# Editing a nanobody against bacterial dephospho-CoA kinase

Target, bacterial dephospho-CoA kinase: MIRKIGLTGGIASGKSRVAEMLAGMLDCVHIDADEVCRSLLEPHAAGWQEFSRVFGLEYFTEDERINRPQLRKDLFADEDFRRKVNAVIHPLVRKTIIADMDHIIGMRGNSRVLVEVPLLFEVGWEDLFDTVVVVYADHETCLKRLMERDGVARSTADRELQSQLDLSVKVMKADHVIDNSGMLPDTYNQVEHLADLLSRNSAPHPSCFPGD

Starting nanobody binder, numbered sequentially like the target: QVQLQESGGGLVQPGGSLRLSCAASGFTFELYGLGWFRQAPGKEREFVAASSASGGSTNYADSVKGRFTISTDNAKNTVYLQMNSLNSGDTAVYYCAAGGLRRVLSGDPAGGYYWGQGTQVTVSS

The predicted pose of the binder on its target:
Amino acid sequence: MIRKIGLTGGIASGKSRVAEMLAGMLDCVHIDADEVCRSLLEPHAAGWQEFSRVFGLEYFTEDERINRPQLRKDLFADEDFRRKVNAVIHPLVRKTIIADMDHIIGMRGNSRVLVEVPLLFEVGWEDLFDTVVVVYADHETCLKRLMERDGVARSTADRELQSQLDLSVKVMKADHVIDNSGMLPDTYNQVEHLADLLSRNSAPHPSCFPGD
Amino acid sequence: QVQLQESGGGLVQPGGSLRLSCAASGFTFELYGLGWFRQAPGKEREFVAASSASGGSTNYADSVKGRFTISTDNAKNTVYLQMNSLNSGDTAVYYCAAGGLRRVLSGDPAGGYYWGQGTQVTVSS
């Protein structure tokens, strides 16, 4: 039975919109891993406490909030610092996601949960999920969308796209792919087909091999 | 709507040849793994062959290696199974499948694929 759905994609592939569509069609809870991370970094939350313990108070404002612009700047500039911060934060995000999924599935109503994880394969979290969906868009589409979204030059956008695991590798590892290179109706139809397939596989007795 | 429609099945004599086709729609063909499975009466569905859409990665069940060839035509969104040197053990309903590339290439019948309706192949003297 498919209950835990992981969803990922590349920069500017449109994964949040697809996640919203799919979760809506499945009538399931949508967890955004980036929101989990942000919540863990609120004052006195578990991530906040561990971050302050390991890195001290350099990145904190006088009101005990994290100085996000400064942190983001240093994370972007220093690979060793980024690796150390991720080593502290990623285990907490993973633990929280697992606990949230277990809680949702344990509730009456036989719930499903969709978790959006931008770097799902890079962090090695595919084993948390019953199925993994990749939102794909071709390189030129992602490049154009990123340039338009952020107002950056092509060379800057291309460097950002190259900072992630190749989208073709993510497609190879996926259980399902949504191609978001085209227009919204084409994407919508693919999401609808996938929602239908996943709903059938969650039924107690219908075979995984439809002869329907 | 996803559709996988098999054709090309039929009755053939031992040692004969048959070519199956599966026309696909409702997903981006190039991004999926394509496969053929078969099910004989009273038996479990079993893997036959799988291919990437490009044809660059393939896998075959041991029982069909050297006799069957899977191929694709991306312009027509179609996957083929050329079956040569057929014998009575090849009698089955043949199903087209589409899903995640690594999953289809593994030959796992429980991969959560899109499935076709099947086409009957009968090898009879």

All structures and binding outcomes here are computed predictions, not laboratory measurements.

## Round 1

In the binder's CDR3 loop, Leu101 only grazes target Met172 and Ala174. Is changing leucine 101 to phenylalanine predicted to strengthen binding?

Result: No, predicted binding weakens, and the edit is dropped. Phe101 packs against target Val171 and Met172 and bonds to the Ala174 backbone. However, the binder shifts, losing contacts at Val2, Thr28 and Tyr32, which may outweigh the gain.

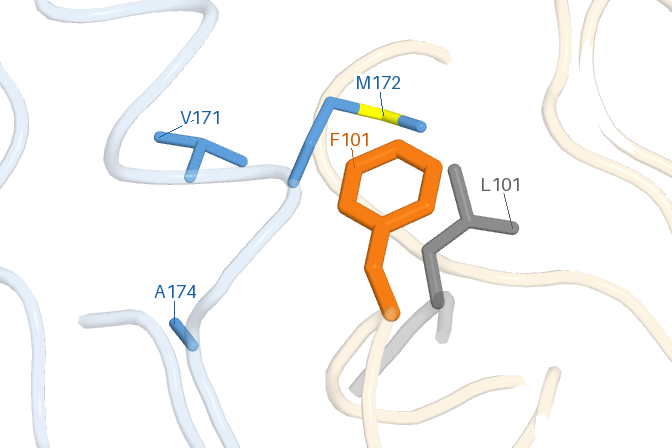
Leucine 101 (old side chain, gray) to phenylalanine (new, orange), beside target Val171, Met172 and Ala174 (blue). These views use one predicted model apiece and draw its polar contacts as dashes; the text counts only contacts that most of the models share.

## Round 2

Binder Glu30 in CDR1 has no steady contact, while Gly100 in CDR3 shares a backbone hydrogen bond with target Asp175. True or false: glutamate 30 to serine plus glycine 100 to asparagine would outperform the best design so far?

Result: False, the pair is predicted to do far worse and is discarded. No reliable pose emerges, and neither edit can be blamed alone.

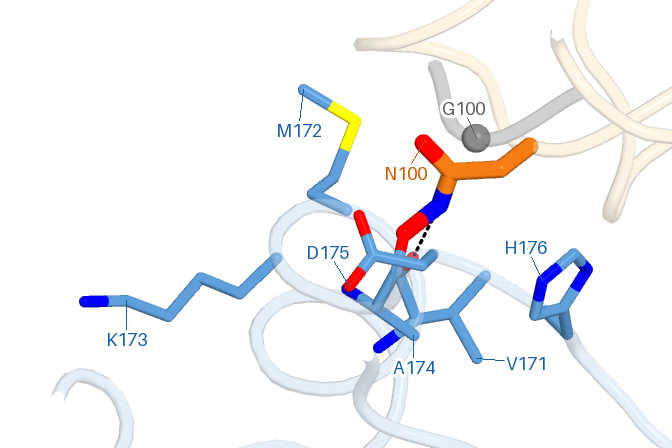
Glycine 100 to asparagine, beside target Val171 through His176.

## Round 3

Binder Gly33 in CDR1 has no steady contact, and Tyr113 in CDR3 just brushes target Leu197. Are glycine 33 to alanine and tyrosine 113 to aspartate likely to harm binding?

Result: No, they are predicted to help, and this becomes the best design so far. Ala33 still has no steady partner. Asp113 hydrogen-bonds to target His176, bonds through its backbone to His193 and packs against Leu197. The pose shifts, and binder residues 101 and 102 gain backbone bonds to target Ala174. A short carboxylate plausibly suits the histidine, though this round cannot separate the edits.

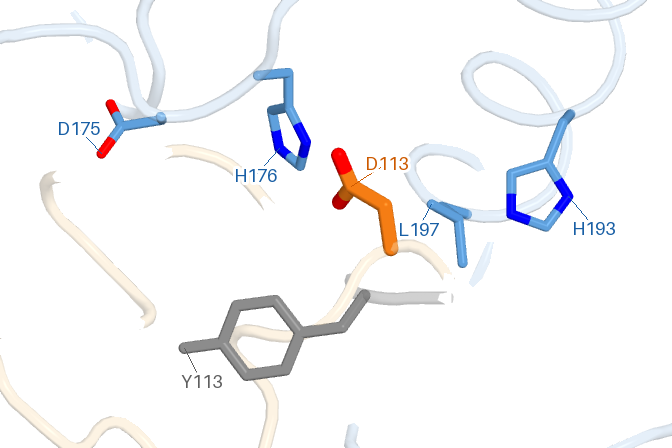
Tyrosine 113 to aspartate near target His176, His193 and Leu197, with the old binder laid onto the new pose.

## Round 4

Binder Asp113 now touches target His176, His193 and Leu197. Up, down or flat: predicted binding after changing aspartate 113 to tyrosine, keeping Ala33?

Result: Down, sharply, so Asp113 stays. Tyrosine loses the histidine bonds, the pose moves, and the binder's backbone bonds to target Ala174 disappear. This reversal isolates aspartate's importance: it seems to position the whole loop.

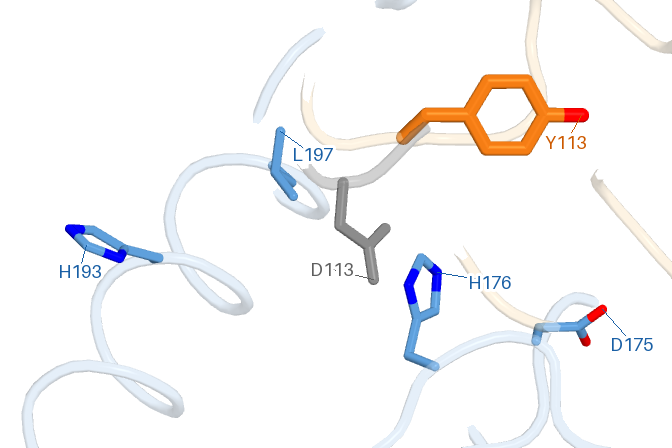
Aspartate 113 to tyrosine, near target His176, His193 and Leu197.

## Round 5

In CDR3, binder Arg103 rests on target Asp175 and hydrogen-bonds to His176, while Gly112 has no steady contact. Can you tell whether arginine 103 to lysine plus glycine 112 to valine compromises binding?

Result: Yes, predicted binding suffers, and neither edit is kept. Lys103 stays against target Asp175 but loses His176, and Val112 merely skims Leu197. Either lysine's shorter reach or a stiffer loop could be responsible.

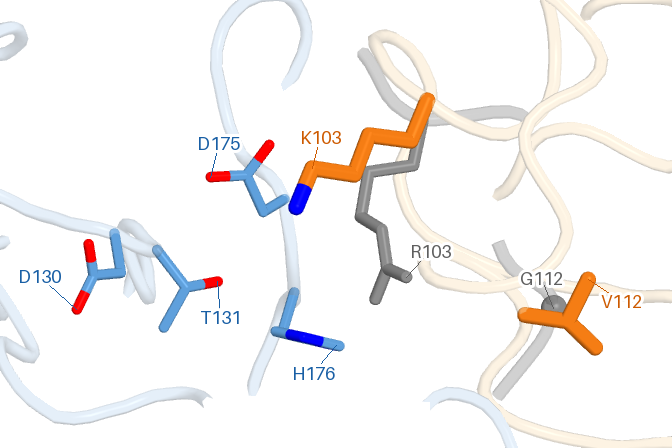
Arginine 103 to lysine and glycine 112 to valine, with target Asp130, Thr131, Asp175 and His176.

## Round 6

Binder Gly107 in CDR3 has no steady target contact. Is changing glycine 107 to serine predicted to strengthen binding?

Result: No, it appears comparable, so glycine stays. Serine finds no partner either, which probably explains the tie.

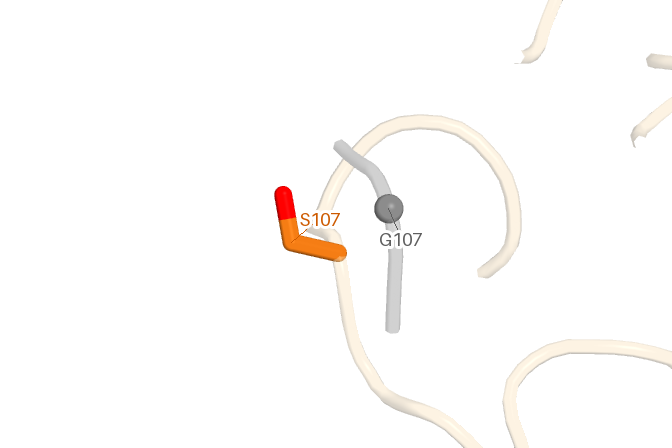
Glycine 107 to serine, with no target residue close enough to draw.

## Round 7

Binder Leu31 in CDR1 packs against target Tyr136, Val171, Val177 and Asp179. True or false: leucine 31 to glutamate would outperform the best design so far?

Result: False, it is predicted to fall far behind and is rejected. No dependable pose is found. A negative charge probably fits poorly on a largely hydrophobic patch beside an aspartate.

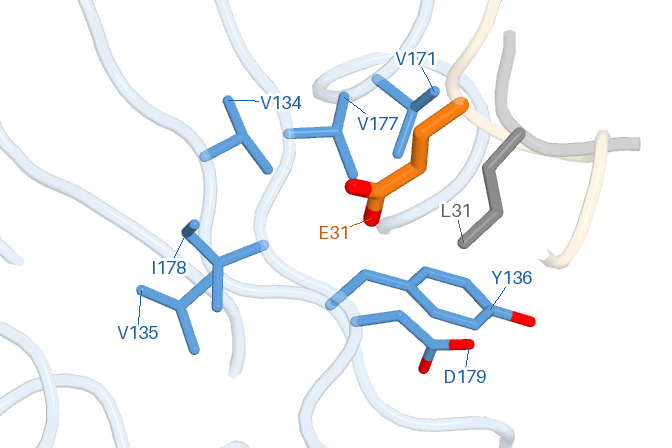
Leucine 31 to glutamate near target Tyr136, Val171, Val177 and Asp179, with the variant laid onto the earlier pose.

## Round 8

Binder Arg102 in CDR3 forms a salt bridge with target Asp175 and a backbone bond with Ala174, while Asp113 holds His176 and His193. Are arginine 102 to histidine and aspartate 113 to glutamine likely to harm binding?

Result: Yes, predicted binding falls steeply, and both are dropped. In a shifted pose, His102 hydrogen-bonds along target Met172 to Asp175 but forms no salt bridge. Gln113 bonds to the target's Val177 backbone and only packs against His176. The new bonds apparently cannot replace the charged ones, though each edit's share is unknown.

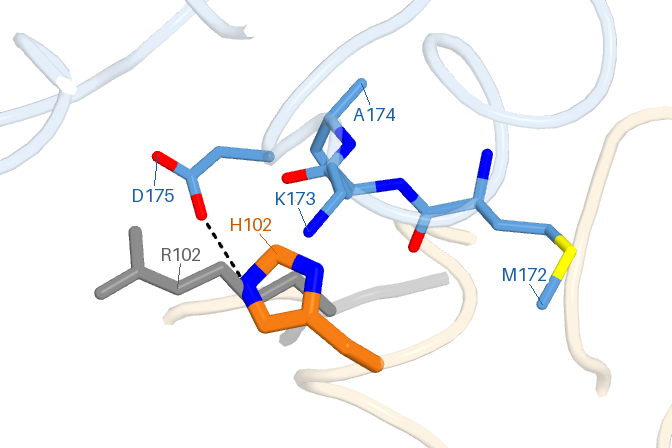
Arginine 102 to histidine, beside target Met172 through Asp175.

## Round 9

Binder Leu101 now packs on target Met172 and bonds to the Ala174 backbone. Up, down or flat: predicted binding after leucine 101 to phenylalanine, this time alongside Ala33 and Asp113?

Result: Up, making this the best design so far. Phe101 keeps those contacts and reaches target Val171, while binder Tyr32 returns to target Val177. Unlike in round 1, the pose holds, suggesting that the larger ring pays off once the loop is already seated.

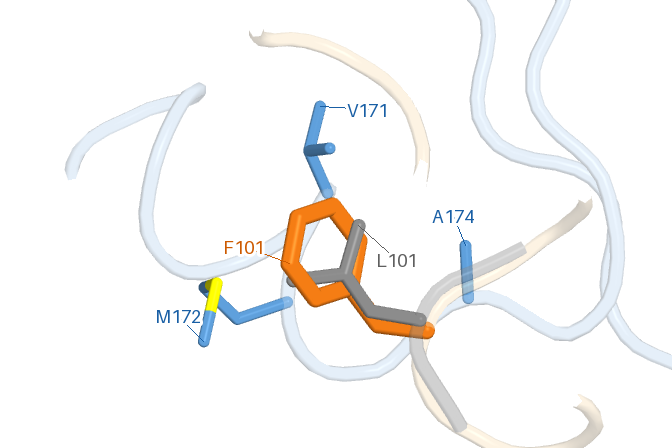
Leucine 101 to phenylalanine, beside target Val171, Met172 and Ala174.

## Round 10

Binder Gly100 pairs its backbone with that of target Asp175. Would you expect glycine 100 to proline to compromise binding?

Result: Yes, severely in the prediction, so glycine stays. Pro100 touches target Asp175 without the hydrogen bond, and binder residues 101 and 102 lose their bonds to target Ala174. Proline's rigid ring and missing amide hydrogen probably disrupt the backbone pairing.

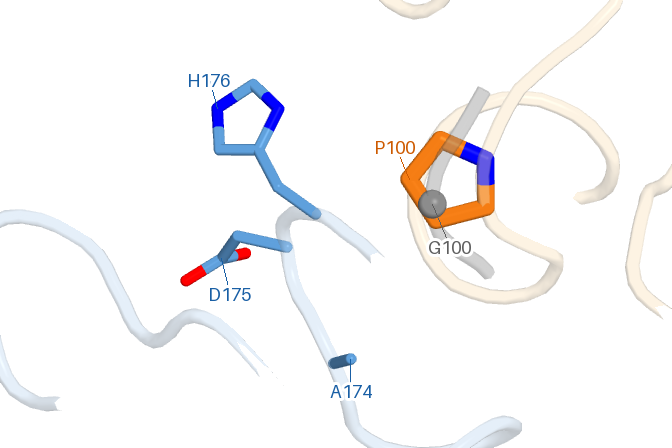
Glycine 100 to proline, beside target Ala174, Asp175 and His176.

## Round 11

Binder Arg102 holds target Asp175 by charge and Ala174 by its backbone. Is changing arginine 102 to isoleucine predicted to strengthen binding?

Result: No, it appears much weaker and is discarded. Ile102 only packs against target Lys173, and the backbone bonds of binder residues 100 to 102 vanish. The salt bridge may help hold this stretch in place.

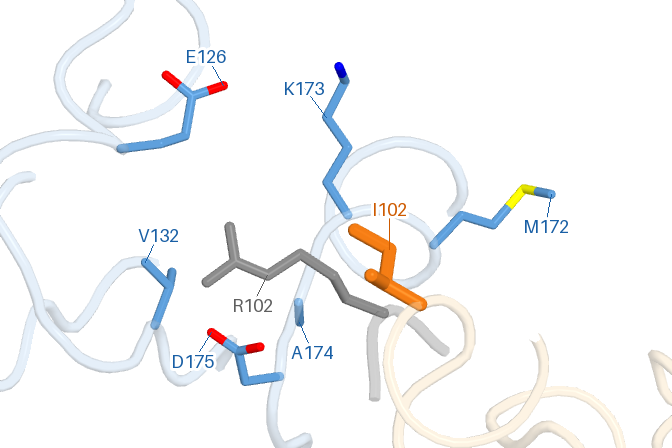
Arginine 102 to isoleucine, near target Glu126 and Met172 through Asp175.

## Round 12

Binder Ala110 in CDR3 has no steady contact. True or false: alanine 110 to isoleucine would outperform the best design so far?

Result: False, they are predicted to tie, and alanine stays. Ile110 reaches target Ser202, a contact seemingly too peripheral to matter.

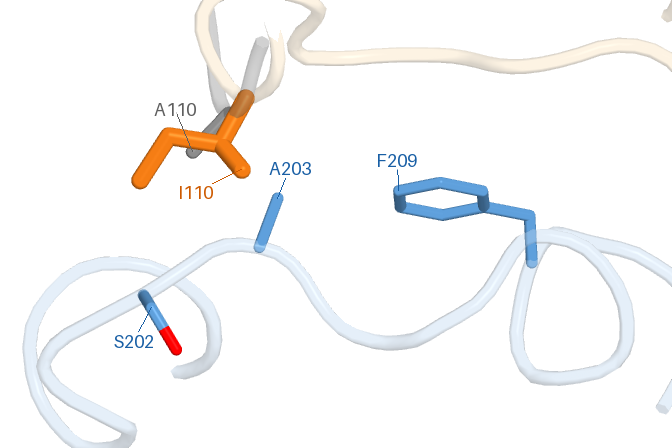
Alanine 110 to isoleucine, near target Ser202, Ala203 and Phe209.

## Round 13

Binder Arg103 touches target Asp175 and His176, while Ala110 has no regular partner. Are arginine 103 to glycine and alanine 110 to isoleucine likely to harm binding?

Result: Yes, the predicted effect is harmful, and the pair is dropped. Gly103 scarcely meets target Asp175 and loses His176, while Ile110 makes no steady contact. Since isoleucine alone was neutral, losing arginine is the likely cause.

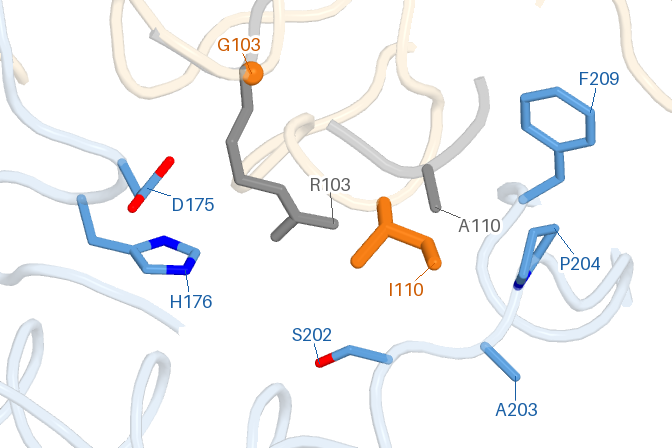
Arginine 103 to glycine and alanine 110 to isoleucine, with target Asp175, His176, Ser202 and Phe209.

## Round 14

Binder Gly100 and Phe101 bond to the backbones of target Asp175 and Ala174, and the ring covers Val171 and Met172. Up, down or flat: predicted binding after glycine 100 to asparagine plus phenylalanine 101 to leucine?

Result: Far down, so neither is kept. Asn100 bonds to that target backbone through its side chain instead. Leu101 keeps the packing, but binder residues 101 and 102 lose their backbone pairing with target Ala174. Leucine gives up round 9's gain, and asparagine may also distort the loop.

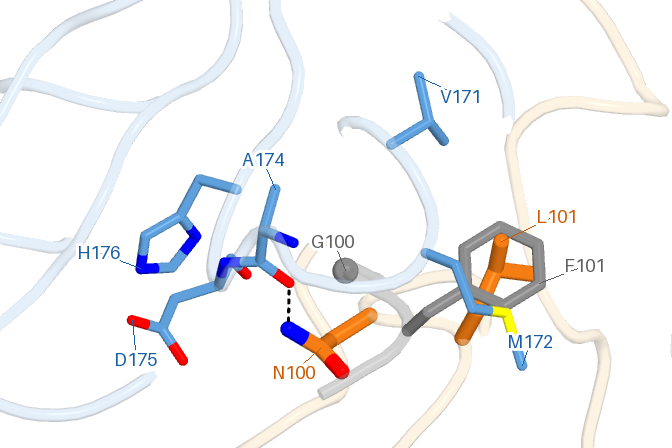
Glycine 100 to asparagine and phenylalanine 101 to leucine, near target Val171, Met172, Ala174 and Asp175.

## Round 15

Binder Ala110 still lacks a steady contact. Can you tell whether alanine 110 to valine compromises binding?

Result: No, predicted binding is intact but no better, so alanine remains. Val110 touches target Pro204, and extra bulk here again seems to matter little.

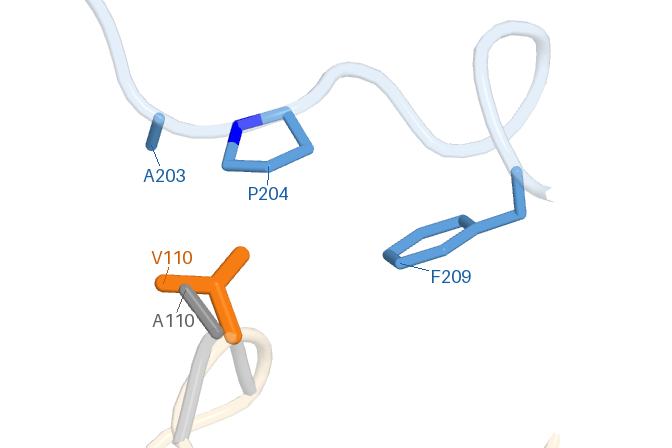
Alanine 110 to valine, near target Ala203, Pro204 and Phe209.

## Round 16

Binder Ala110 has no steady partner, while Asp113 meets target His176, His193 and Leu197. Is alanine 110 to glycine plus aspartate 113 to tyrosine predicted to strengthen binding?

Result: No, it appears far weaker and is rejected. No convincing pose forms. Round 4 makes tyrosine the main suspect, although Gly110 is never tested alone.

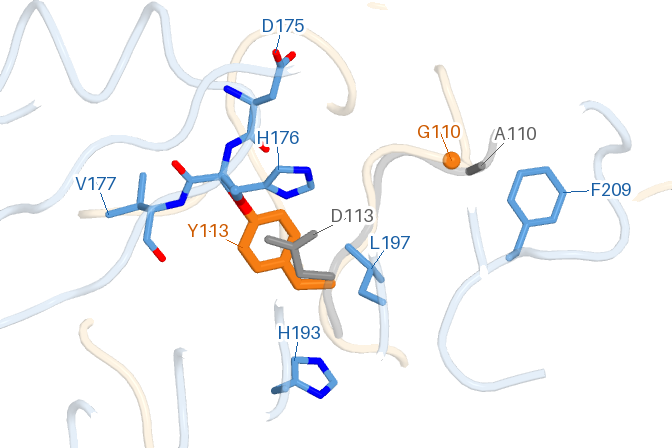
Alanine 110 to glycine and aspartate 113 to tyrosine, near target His176, His193, Leu197 and Phe209.

## Round 17

Binder Leu31 packs on target Tyr136, Val171 and Asp179, and Arg102 holds Ala174 and Asp175. True or false: leucine 31 to phenylalanine plus arginine 102 to isoleucine would outperform the best design so far?

Result: False, the pair is predicted to do much worse and is dropped. The pose cannot be trusted. Ile102 was already very costly alone, so phenylalanine's effect remains unknown.

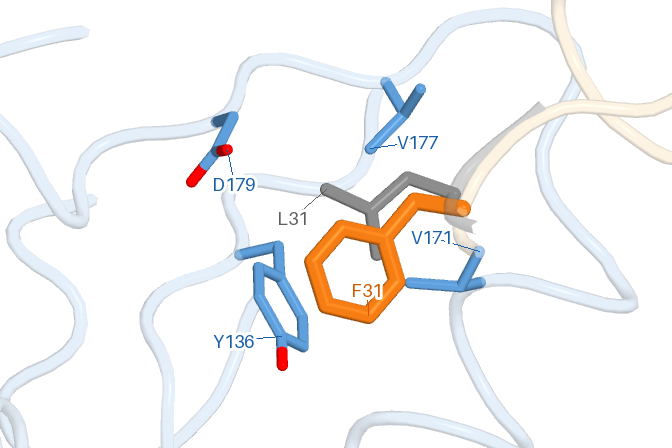
Leucine 31 to phenylalanine near target Tyr136, Val171, Val177 and Asp179, with the variant laid onto the earlier pose.

## Round 18

Binder Arg102 still engages target Ala174 and Asp175. Is arginine 102 to proline likely to harm binding?

Result: Yes, predicted binding weakens, so arginine stays. Pro102 rests against target Lys173 and Ala174, and the backbone bonds of binder residues 100 to 102 are lost. Binder Arg103 takes up a salt bridge with target Asp175, perhaps explaining why proline costs less than isoleucine.

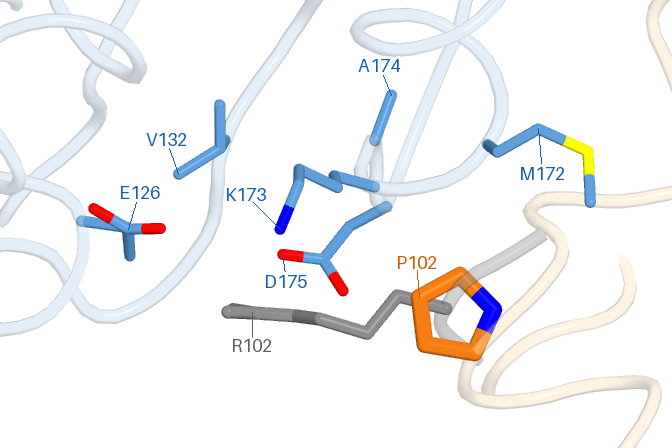
Arginine 102 to proline, near target Glu126 and Met172 through Asp175.

## What this target wants

The overall best design comes from round 9 and carries Ala33, Phe101 and Asp113. It has a confidently modelled interface and is predicted to bind far better than the start.

Final sequence: QVQLQESGGGLVQPGGSLRLSCAASGFTFELYALGWFRQAPGKEREFVAASSASGGSTNYADSVKGRFTISTDNAKNTVYLQMNSLNSGDTAVYYCAAGGFRRVLSGDPAGGDYWGQGTQVTVSS

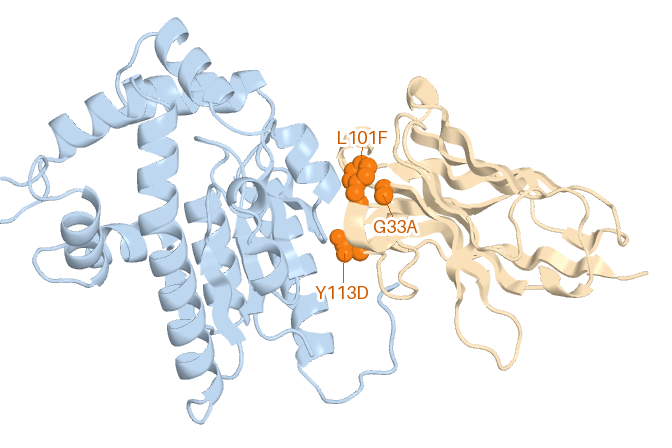
The final complex, with the target pale blue, the binder pale orange and the side chains that differ from the start as orange spheres.

The predictions favor a CDR3 that pairs its backbone with the target's Ala174 and Asp175 loop. In the binder, that means glycine at 100, phenylalanine at 101 over target Val171 and Met172, and arginine at 102 for the salt bridge to Asp175. Binder Arg103 and Asp113 both hydrogen-bond to target His176, and Asp113 also reaches helical His193 and Leu197. Phenylalanine helps only in the design carrying Ala33 and Asp113, and alanine's own contribution is unproven.

In CDR1, the predictions favor hydrophobic Leu31 against target Tyr136 and Val171, flanked by binder Thr28 on target Asp179 and binder Tyr32 on target Val177. They argue against a negative charge at binder position 31, proline at 100, tyrosine at 113 and removing either arginine. Serine at 107 and larger hydrophobic side chains at 110 are tolerated but bring no predicted gain.